# Mutating a two-helix minibinder against ribosome-binding factor A

The target was ribosome-binding factor A from Petrotogaceae, a protein that helps the small ribosomal subunit mature.

Target sequence, possibly one domain of the protein: MSEFRKKMIESEIMKLFNKSYYTLRDPELKGHMVNTNYVKLAKDKSYVDVYVSALDGDMEKIVKKLNKAQGFFRKIIAENIRMFKVPEVRFHIDQGLQASVKVHKLLDSIEYSDENKDEQDDKSDE

Starting binder, 67 residues: SEEESEEEEEEKERLLNQFMYLMNRIFALLYELANSDDEDSEEIEARIKILIKQAKEVKKELDKFDQ

Modelled complex:
């Protein structure tokens, strides 16, 4: 029962966060098609680890922005999921996809038809 | 008008749901690709390319709702 409910909460967090990435006003997050691939809720529910990837963009910058917005995501959990305590939210790069050469090669090949040279991004917030 | 705003929100929600479905499928296949043998990769890659194209088309429609 506890493990089943934990998995249900993790699934719901994943759905809520994936929807929220598109309602954010930050164009860097919205434009890179960010996805939560899986979520791990701590046994004591004190924190939740959220593993993300994107179809393009700098994953380190994306994760840094997401972690700076932790409060927004905690509010989403508080408003939509009944829990005794709202966990701390920690965003991480999904290393499983990040490490895959086949995935990177495929995603790079898809960008060839829409060459976007946004090399000059302003580091507006670290 | 209120009626126009409600229709716009309904269309945006429908597109967002379609987009999230496509993204879920894309990333599930990316995981399958990451764990696949080279012999299976081409078929998985072809499926991913189709879905990404569809997701980008839906995203372009969603972007019309942002000023």
């Amino acid at each position: 029962m506890s493990e089943f409910r934990k998995k249900m909460i993790e699934s719901e967090i994943m759905k809520l966060f994936n929807k929220s990435y598109y309602t954010l006003r930050d164009p860097e997050l919205k434009g890179h098609m960010v996805n939560t691939n899986y979520v791990k809720l701590a046994k004591d529910k004190s924190y939740v680890d959220v593993y993300v990837s994107a179809l393009d963009g700098d994953m380190e910058k994306i994760v840094k922005k997401l972690n700076k917005a932790q409060g927004f995501f905690r509010k989403i959990i508080a408003e939509n999921i009944r829990m005794f305590k709202v966990p701390e939210v920690r965003f991480h790069i999904d290393q499983g996809l990040q490490a895959s050469v086949k995935v990177h090669k495929l995603l790079d090949s898809i960008e060839y038809s829409d060459e976007n040279k946004d090399e000059q991004d302003d580091k507006s917030d670290e | 008008s209120e009626e126009e705003s409600e229709e716009e929100e309904e269309e945006k929600e429908r597109l967002l749901n379609q987009f999230m479905y496509l993204m879920n499928r894309i990333f599930a296949l990316l995981y399958e690709l990451a764990n696949s043998d080279d012999e299976d990769s081409e078929e998985i890659e072809a499926r991913i390319k189709i879905l990404i194209k569809q997701a980008k088309e839906v995203k372009k429609e969603l972007d019309k709702f942002d000023q």

The site ran from a target helix bearing Lys19 and Tyr22, across loops and strands around Met33, Asn35 and Leu55, to a helical stretch bearing Leu97, Lys102, Val103, Leu106 and Ile110. The binder laid two helices across it.

All structures were computed, and every binding outcome was inferred from them without any measurement. Each variant added binder mutations to the current lead, initially the starting design, and was compared with it.

## Variant 1

L16D, F27Y, D38Y and S41W were together predicted to diminish binding. On the binder's first helix, Asp16 barely reached target Lys19 and lost leucine's packing on Tyr22. Binder Tyr27 gained a hydrogen bond to the target's Met33 backbone but lost contact with Ala54. On the second helix, both new aromatics abandoned target Lys102, probably a costly loss of a salt bridge and a hydrogen bond.

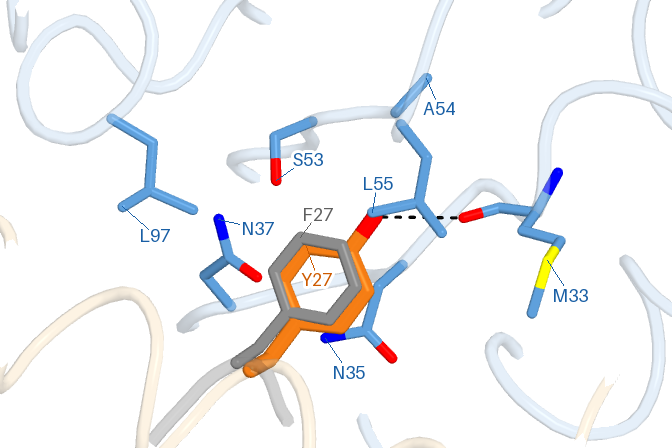
F27Y, with the old side chain gray, the new one orange, and target residues including Met33, Asn35 and Leu55 blue. Throughout, dashed lines are the polar contacts of just the one model drawn; the text follows the consensus of the predictions, so the two can differ.

## Variant 2

The combination L16Y, F19L, L33R and D38S was also predicted to diminish binding. Binder Tyr16 and Leu19 kept their positions' packing partners. However, binder Arg33 replaced a leucine lying against target Lys102, Val103 and Leu106 with a positive charge beside that lysine, while binder Ser38 gave up its salt bridge. Repulsion had plausibly replaced attraction there.

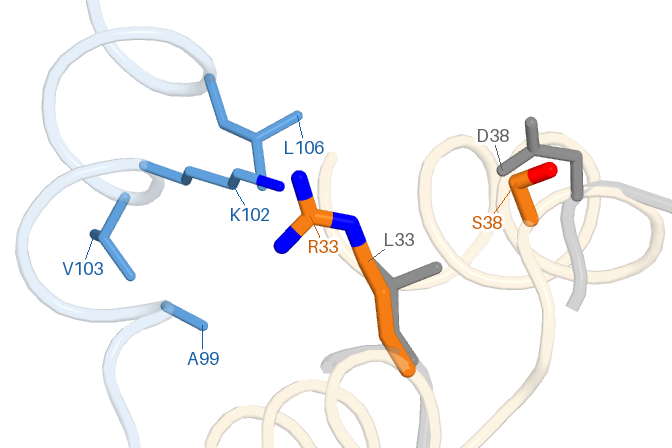
L33R and D38S near target Lys102, Val103 and Leu106.

## Variant 3

With M23F, Y31A, K49R and K56R, predicted binding diminished sharply. The binder could not be placed reliably, so there were no new contacts to interpret. Binder Met23 had rested on target Met33, and binder Tyr31 on target Asn37 and Leu97. A rigid ring at position 23 may have fitted poorly, but no single mutation could be blamed.

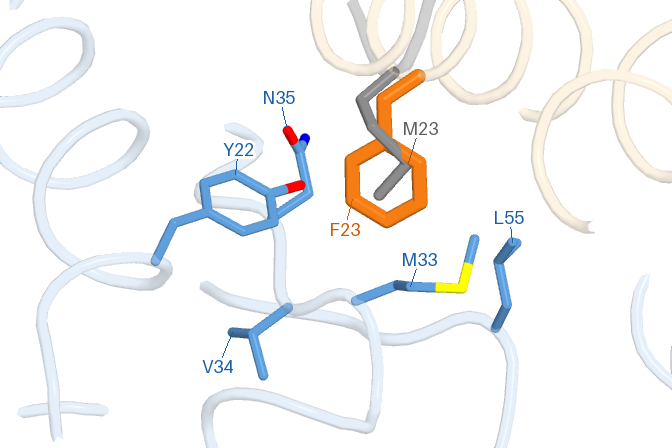
M23F with target Tyr22, Met33, Asn35 and Leu55.

## Variant 4

M20L, Y31S, K56R and K60R were predicted to boost binding, and this variant became the current lead. Binder Leu20 packed against target Asn18 and Tyr22 as well as methionine's partner, Lys19. Binder Arg56 stayed on target Met33 and added a salt bridge to Asp114. These gains may have outweighed the loss of the binder's Tyr31 contacts, as Ser31 only grazed target Leu97. Binder Arg60 made no lasting contact.

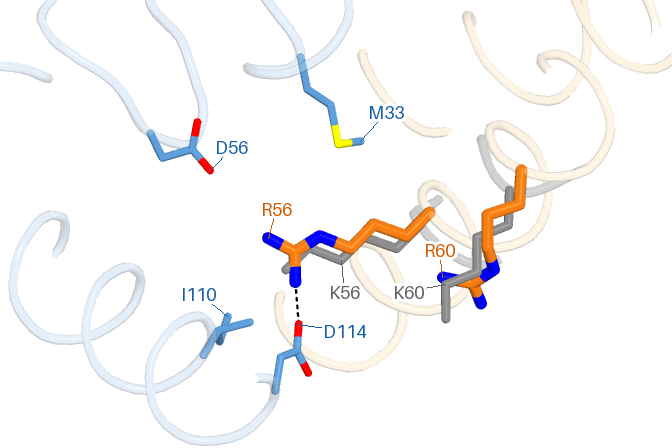
K56R and K60R with target Met33, Asp56, Ile110 and Asp114.

## Variant 5

Introducing F19Y, L30A, A34S and E45D was predicted to diminish binding. Binder Tyr19 lost its packing on target Tyr22, and Ser34 remained marginal. Shortening two other binder side chains thinned the interface: Ala30 kept target Leu97 but lost Val103, and Asp45 scarcely reached target Leu106. This hydrophobic patch seemed to need side chains long enough to cover it.

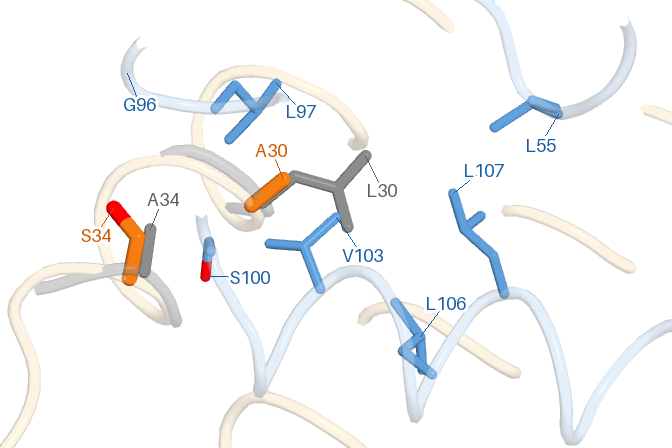
L30A and A34S beside target Leu97, Ser100 and Val103.

## Variant 6

N17Q, L33F, S41D and R56K left predicted binding about unchanged, and the current lead stayed. Binder Phe33 preserved leucine's packing, while Asp41 turned a hydrogen bond with target Lys102 into a salt bridge. Binder Lys56 still paired with target Asp114, so either positive side chain could make that link. Binder Gln17 stayed off the target, and binder Glu13 lost its bridge to target Lys19, perhaps offsetting any gain.

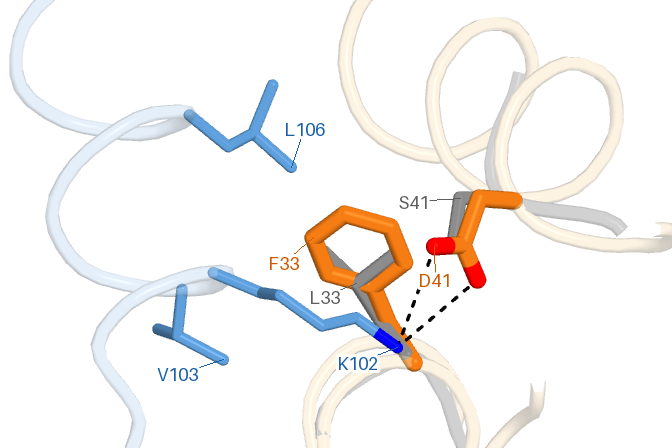
L33F and S41D beside target Lys102, Val103 and Leu106.

## Variant 7

L16M, A28G, D40T and K49R made little difference to predicted binding and were not kept. Binder Met16 shifted its packing from target Lys19 to Tyr22, while positions 28 and 40 stayed clear of the target. Binder Arg49 retained lysine's contacts with target Leu106 and Ile110 and added a hydrogen bond to Ser109. Losses elsewhere, including binder Ser41's bond to target Lys102, may have balanced this.

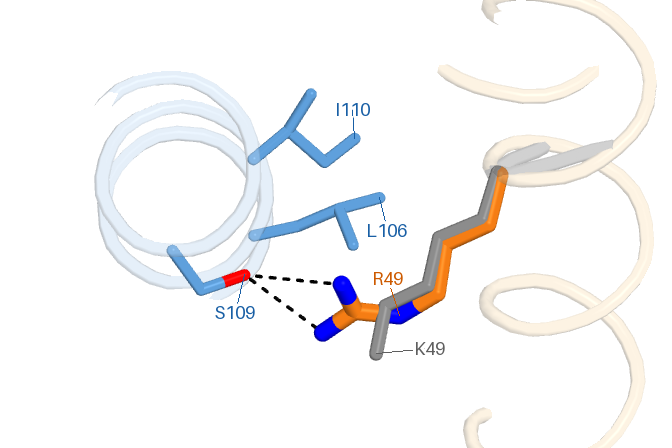
K49R against target Leu106, Ser109 and Ile110.

## Variant 8

For E32A, K49R and I52V, predicted binding was again essentially unchanged, so the current lead remained. Binder Arg49 bonded to target Ser109 once more, and binder Ser41 again released target Lys102. The smaller binder Val52 still reached target Leu55 and Ile110, suggesting that either branched side chain served. Binder position 32 had no steady contact before or after.

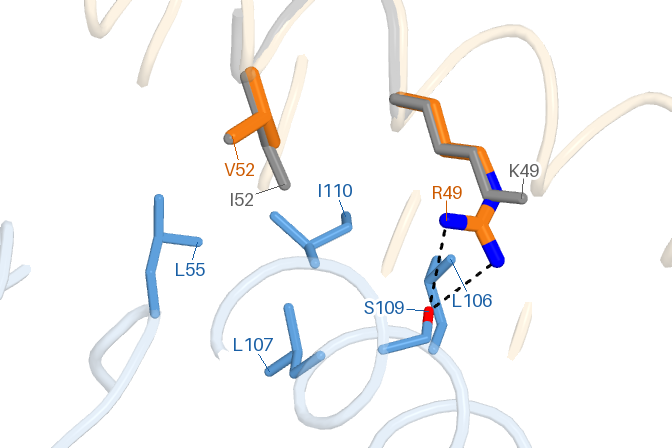
K49R and I52V with target Leu55, Leu106, Ser109 and Ile110.

## Variant 9

L30K, E45I and D66N were predicted to diminish binding greatly. Binder Lys30 traded target Val103 for Leu106 and brought a charge onto a hydrophobic patch, where shedding its water would likely be expensive. Binder Ile45 still packed on target Leu106. At the far end, neutral binder Asn66 lost aspartate's salt bridge to the target's own Lys30.

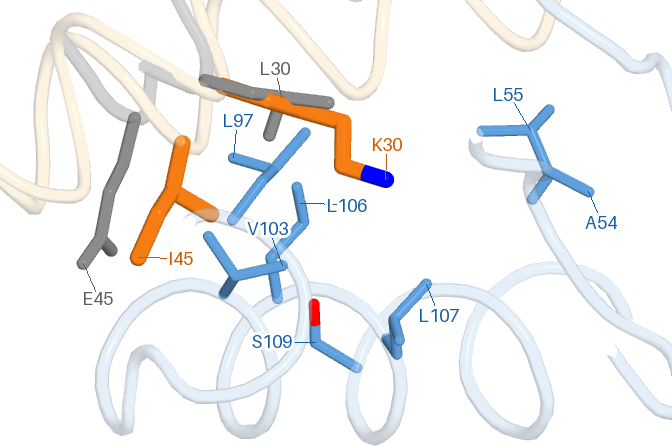
L30K and E45I among target Leu97, Val103 and Leu106.

## Variant 10

Together, E13A, A34Y and D66E were predicted to diminish binding. Binder Ala13 could not pair with target Lys19, although binder Glu66 preserved the bridge to target Lys30. Binder Tyr34 pressed on target Gly96 and Ser100, which alanine had only brushed, and neighboring binder Leu33 lost target Leu106. The ring may have been too bulky for this close approach.

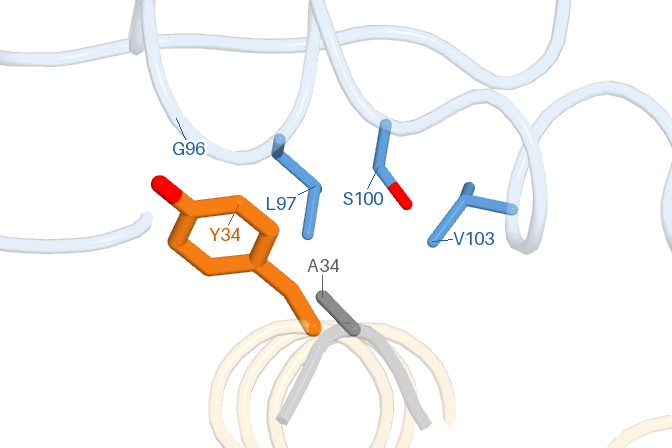
A34Y facing target Gly96, Leu97, Ser100 and Val103.

## Variant 11

Predicted binding diminished with L20R, S41Y and A55L. Binder Arg20 lost leucine's packing on target Asn18 and Tyr22, retaining only Lys19, itself positive. Binder Glu13 and Leu16 also let go of that lysine. Binder Tyr41 packed against target Lys102 without serine's hydrogen bond. New packing by binder Leu55 on target Met33 apparently could not compensate.

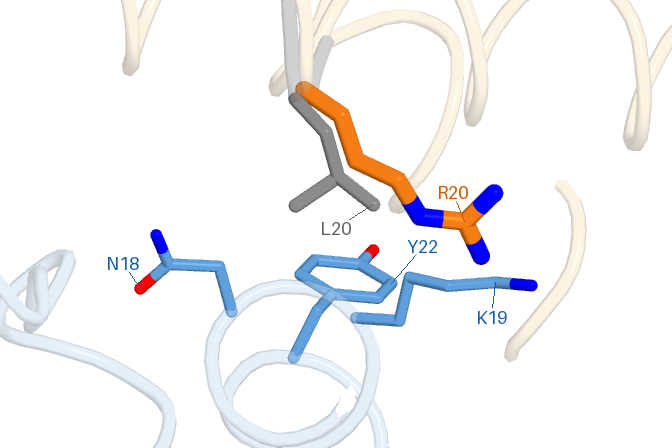
L20R beside target Asn18, Lys19 and Tyr22.

## Variant 12

The mutations L16F, D38G and K49R were predicted to diminish binding. Binder Phe16 spread from target Lys19 onto Tyr22 and Thr23, but binder Phe19 and Leu20 both lost that tyrosine, suggesting competition for its ring. Binder Gly38 removed a salt bridge to target Lys102. Binder Arg49 made its usual bond to target Ser109, which did not rescue the combination.

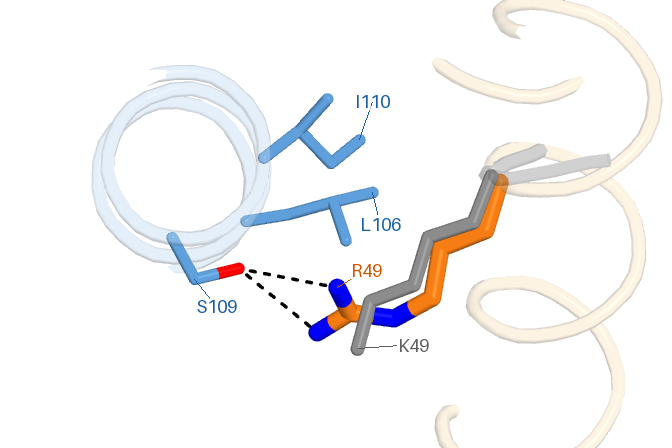
K49R alongside target Leu106, Ser109 and Ile110.

## Variant 13

M23S, A34K and R56S led to a predicted fall in binding. Binder Ser23 still touched target Met33 and added a hydrogen bond to Asn35, while binder Lys34 leaned on target Ser100. Binder Ser56, however, lost both the packing on target Met33 and the bridge to Asp114. A short, neutral side chain probably could not do this position's job.

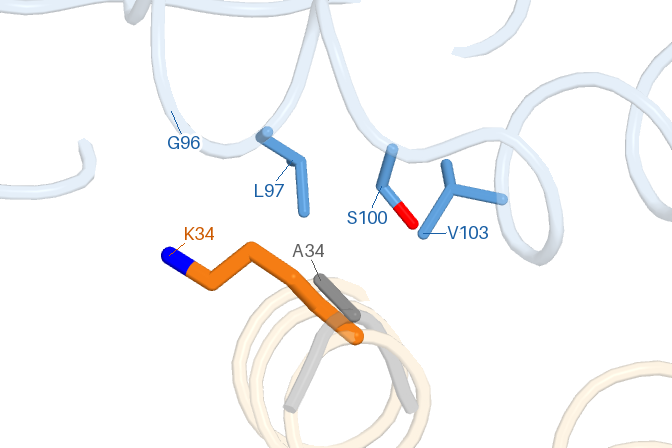
A34K near target Gly96, Leu97, Ser100 and Val103.

## Variant 14

F19V, S41D and K49R were predicted to boost binding, and all were carried into the current lead. Binder Val19 kept target Tyr22 but released Met33. Binder Asp41 joined Asp38 in pairing with target Lys102, and binder Arg49 bonded to target Ser109. Elsewhere, binder Met23 reached target Leu55, and binder Arg56 exchanged target Met33 for a further salt bridge, to target Asp56.

S41D and K49R had each appeared in variants with unchanged predictions. The gain might therefore have come from their combination or from the smaller valine letting the binder settle differently.

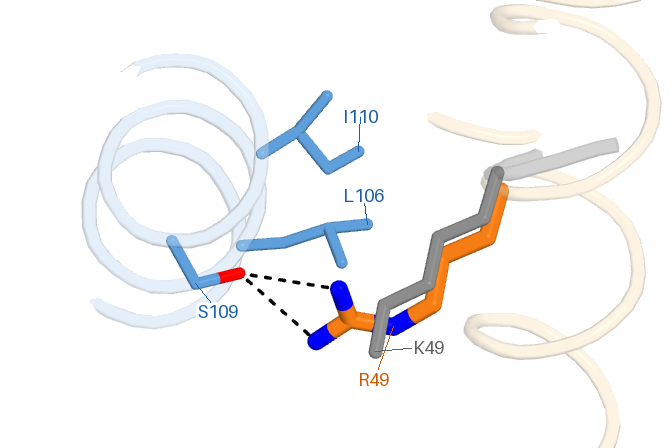
K49R with target Leu106, Ser109 and Ile110.

## Variant 15

L16F, M23R and F27E were predicted to diminish binding drastically. No trustworthy bound arrangement emerged, leaving the explanation uncertain. In the current lead, binder Met23 had covered target Met33 and Leu55, and binder Phe27 had nestled among target Asn35, Ser53, Ala54, Leu55 and Leu97. Placing charges in this largely nonpolar center was a plausible cause.

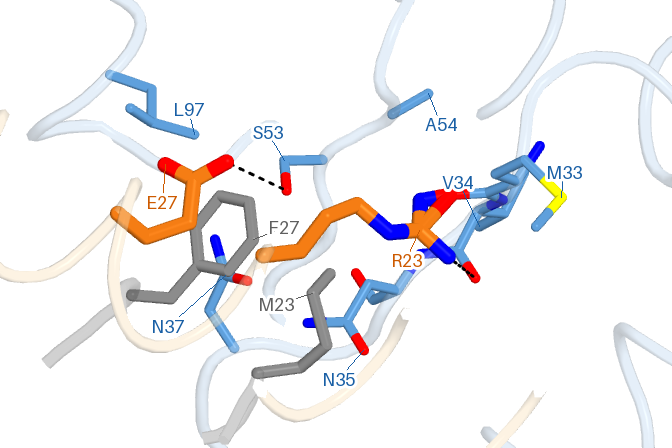
M23R and F27E with target Met33, Asn35, Ser53 and Leu97.

## Variant 16

A large drop in predicted binding followed L20F, D38E, A55T and R56M. Binder Phe20 left target Lys19 and Tyr22, packing instead on Lys15 and Asn18. Binder Glu38 kept its charge yet lost target Lys102, suggesting that side-chain length mattered too. Neutral binder Met56 gave up the bridges to target Asp56 and Asp114. Against these losses, binder Thr55 offered only packing on target Met33.

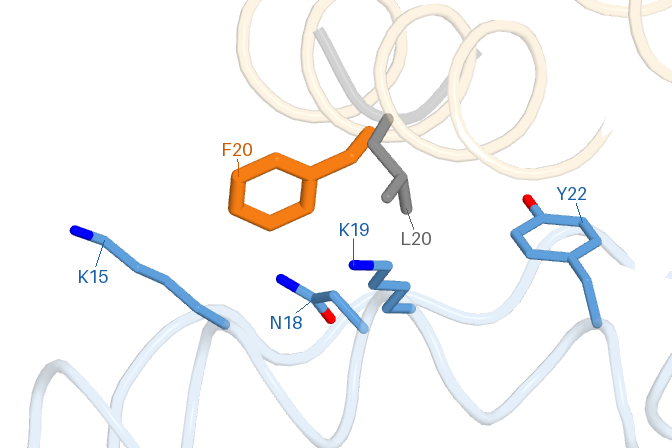
L20F with target Lys15, Asn18, Lys19 and Tyr22.

## Variant 17

E13F, F27L, E45D and K59Q were predicted to diminish binding markedly, and the binder shifted on the target. Binder Leu27 held target Asn35 and Leu97 but lost Ser53, Ala54 and Leu55, perhaps loosening a central anchor. Binder Asp45 moved from target Leu106 toward His104 and Leu107, close to the like-charged Asp108. Binder Phe13 lost the bridge to target Lys19, and binder Gln59 lost target Met33.

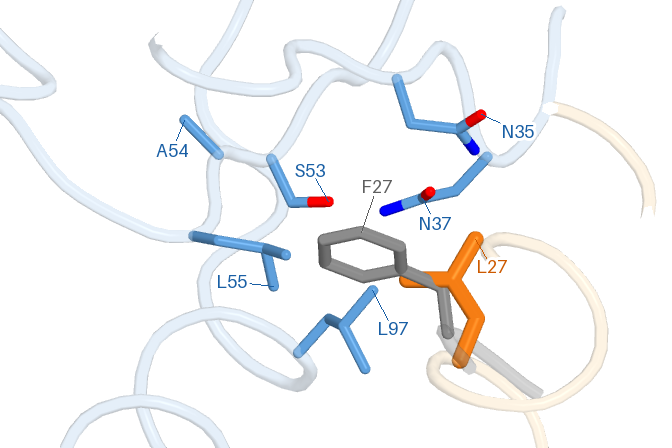
F27L amid target Asn35, Ser53, Ala54, Leu55 and Leu97.

## Variant 18

With F27W, D38Y and I52L, the prediction was for greatly diminished binding. Binder Trp27 and Leu52 kept their predecessors' partners. Binder Tyr38 packed on target Lys102 in place of a salt bridge, and binder Arg56 lost target Asp56. These changes did not clearly explain so large a drop, though the bigger ring may have strained the fit.

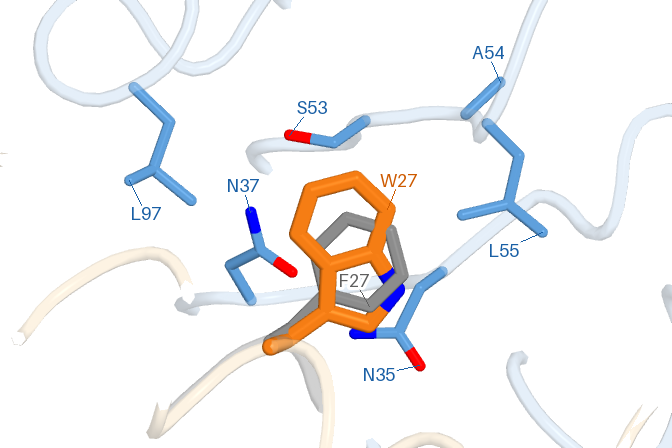
F27W amid target Asn35, Ser53, Ala54, Leu55 and Leu97.

## Variant 19

I26L, L33M and A34M were predicted to diminish binding despite added packing. Binder Leu26 settled on target Leu55, binder Met33 reached target Leu106, and binder Met34 pressed on target Gly96, Leu97 and Ser100. Meanwhile, binder Phe27 lost target Ala54 and binder Ile52 lost target Leu55. The new contacts may simply have displaced better ones.

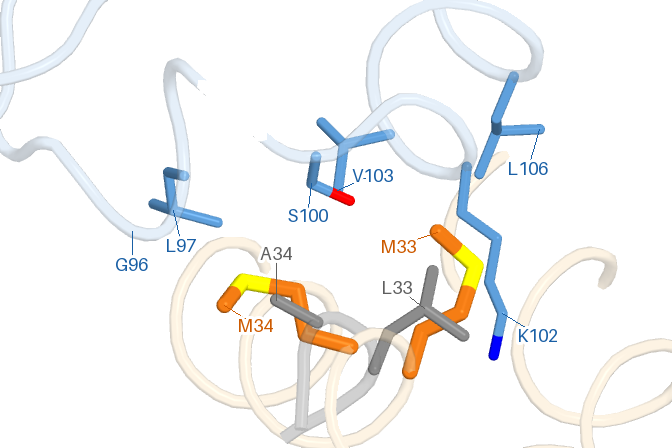
L33M and A34M with target Gly96, Leu97, Ser100, Lys102 and Leu106.

## The final design and what the target favored

Variant 14 was the best overall, carrying F19V, M20L, Y31S, S41D, K49R, K56R and K60R. It was predicted to bind far better than the starting design, with a confidently modelled interface.

Final sequence: SEEESEEEEEEKERLLNQVLYLMNRIFALLSELANSDDEDDEEIEARIRILIKQAREVKRELDKFDQ

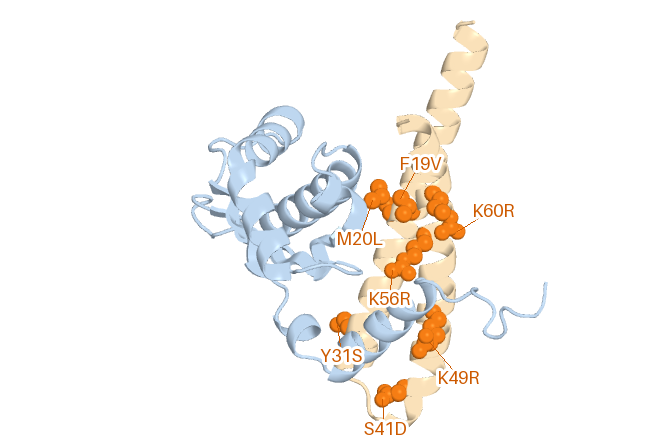
The final complex, with the target pale blue, the binder pale orange and side chains differing from the start as orange spheres.

Because mutations always came in groups, preferences at single positions remained inferences. The predictions favored a hydrophobic center: binder Phe27 between target Asn35, Leu55 and Leu97, binder Met23 over target Met33, and binder Leu30 on target Val103. Binder position 33 accepted leucine or phenylalanine, and 52 isoleucine or valine. Around target Tyr22, moderate hydrophobes did best: binder Leu16, Val19 and Leu20.

Around this center, the predictions favored complementary charge. Binder Asp38 and Asp41 met target Lys102, binder Glu13 met target Lys19, and binder Asp66 met target Lys30. A long positive side chain at binder position 56 faced the target's Asp56 and Asp114, while binder Glu45 and Arg49 were long enough to lie across target Leu106.

The changes to avoid, by these predictions, were charges in the hydrophobic center or at binder positions 20 and 33, replacing binder Phe27 or Asp38 even with close relatives, neutralizing position 56, and enlarging binder Ala34 where the target's Gly96 and Ser100 came close.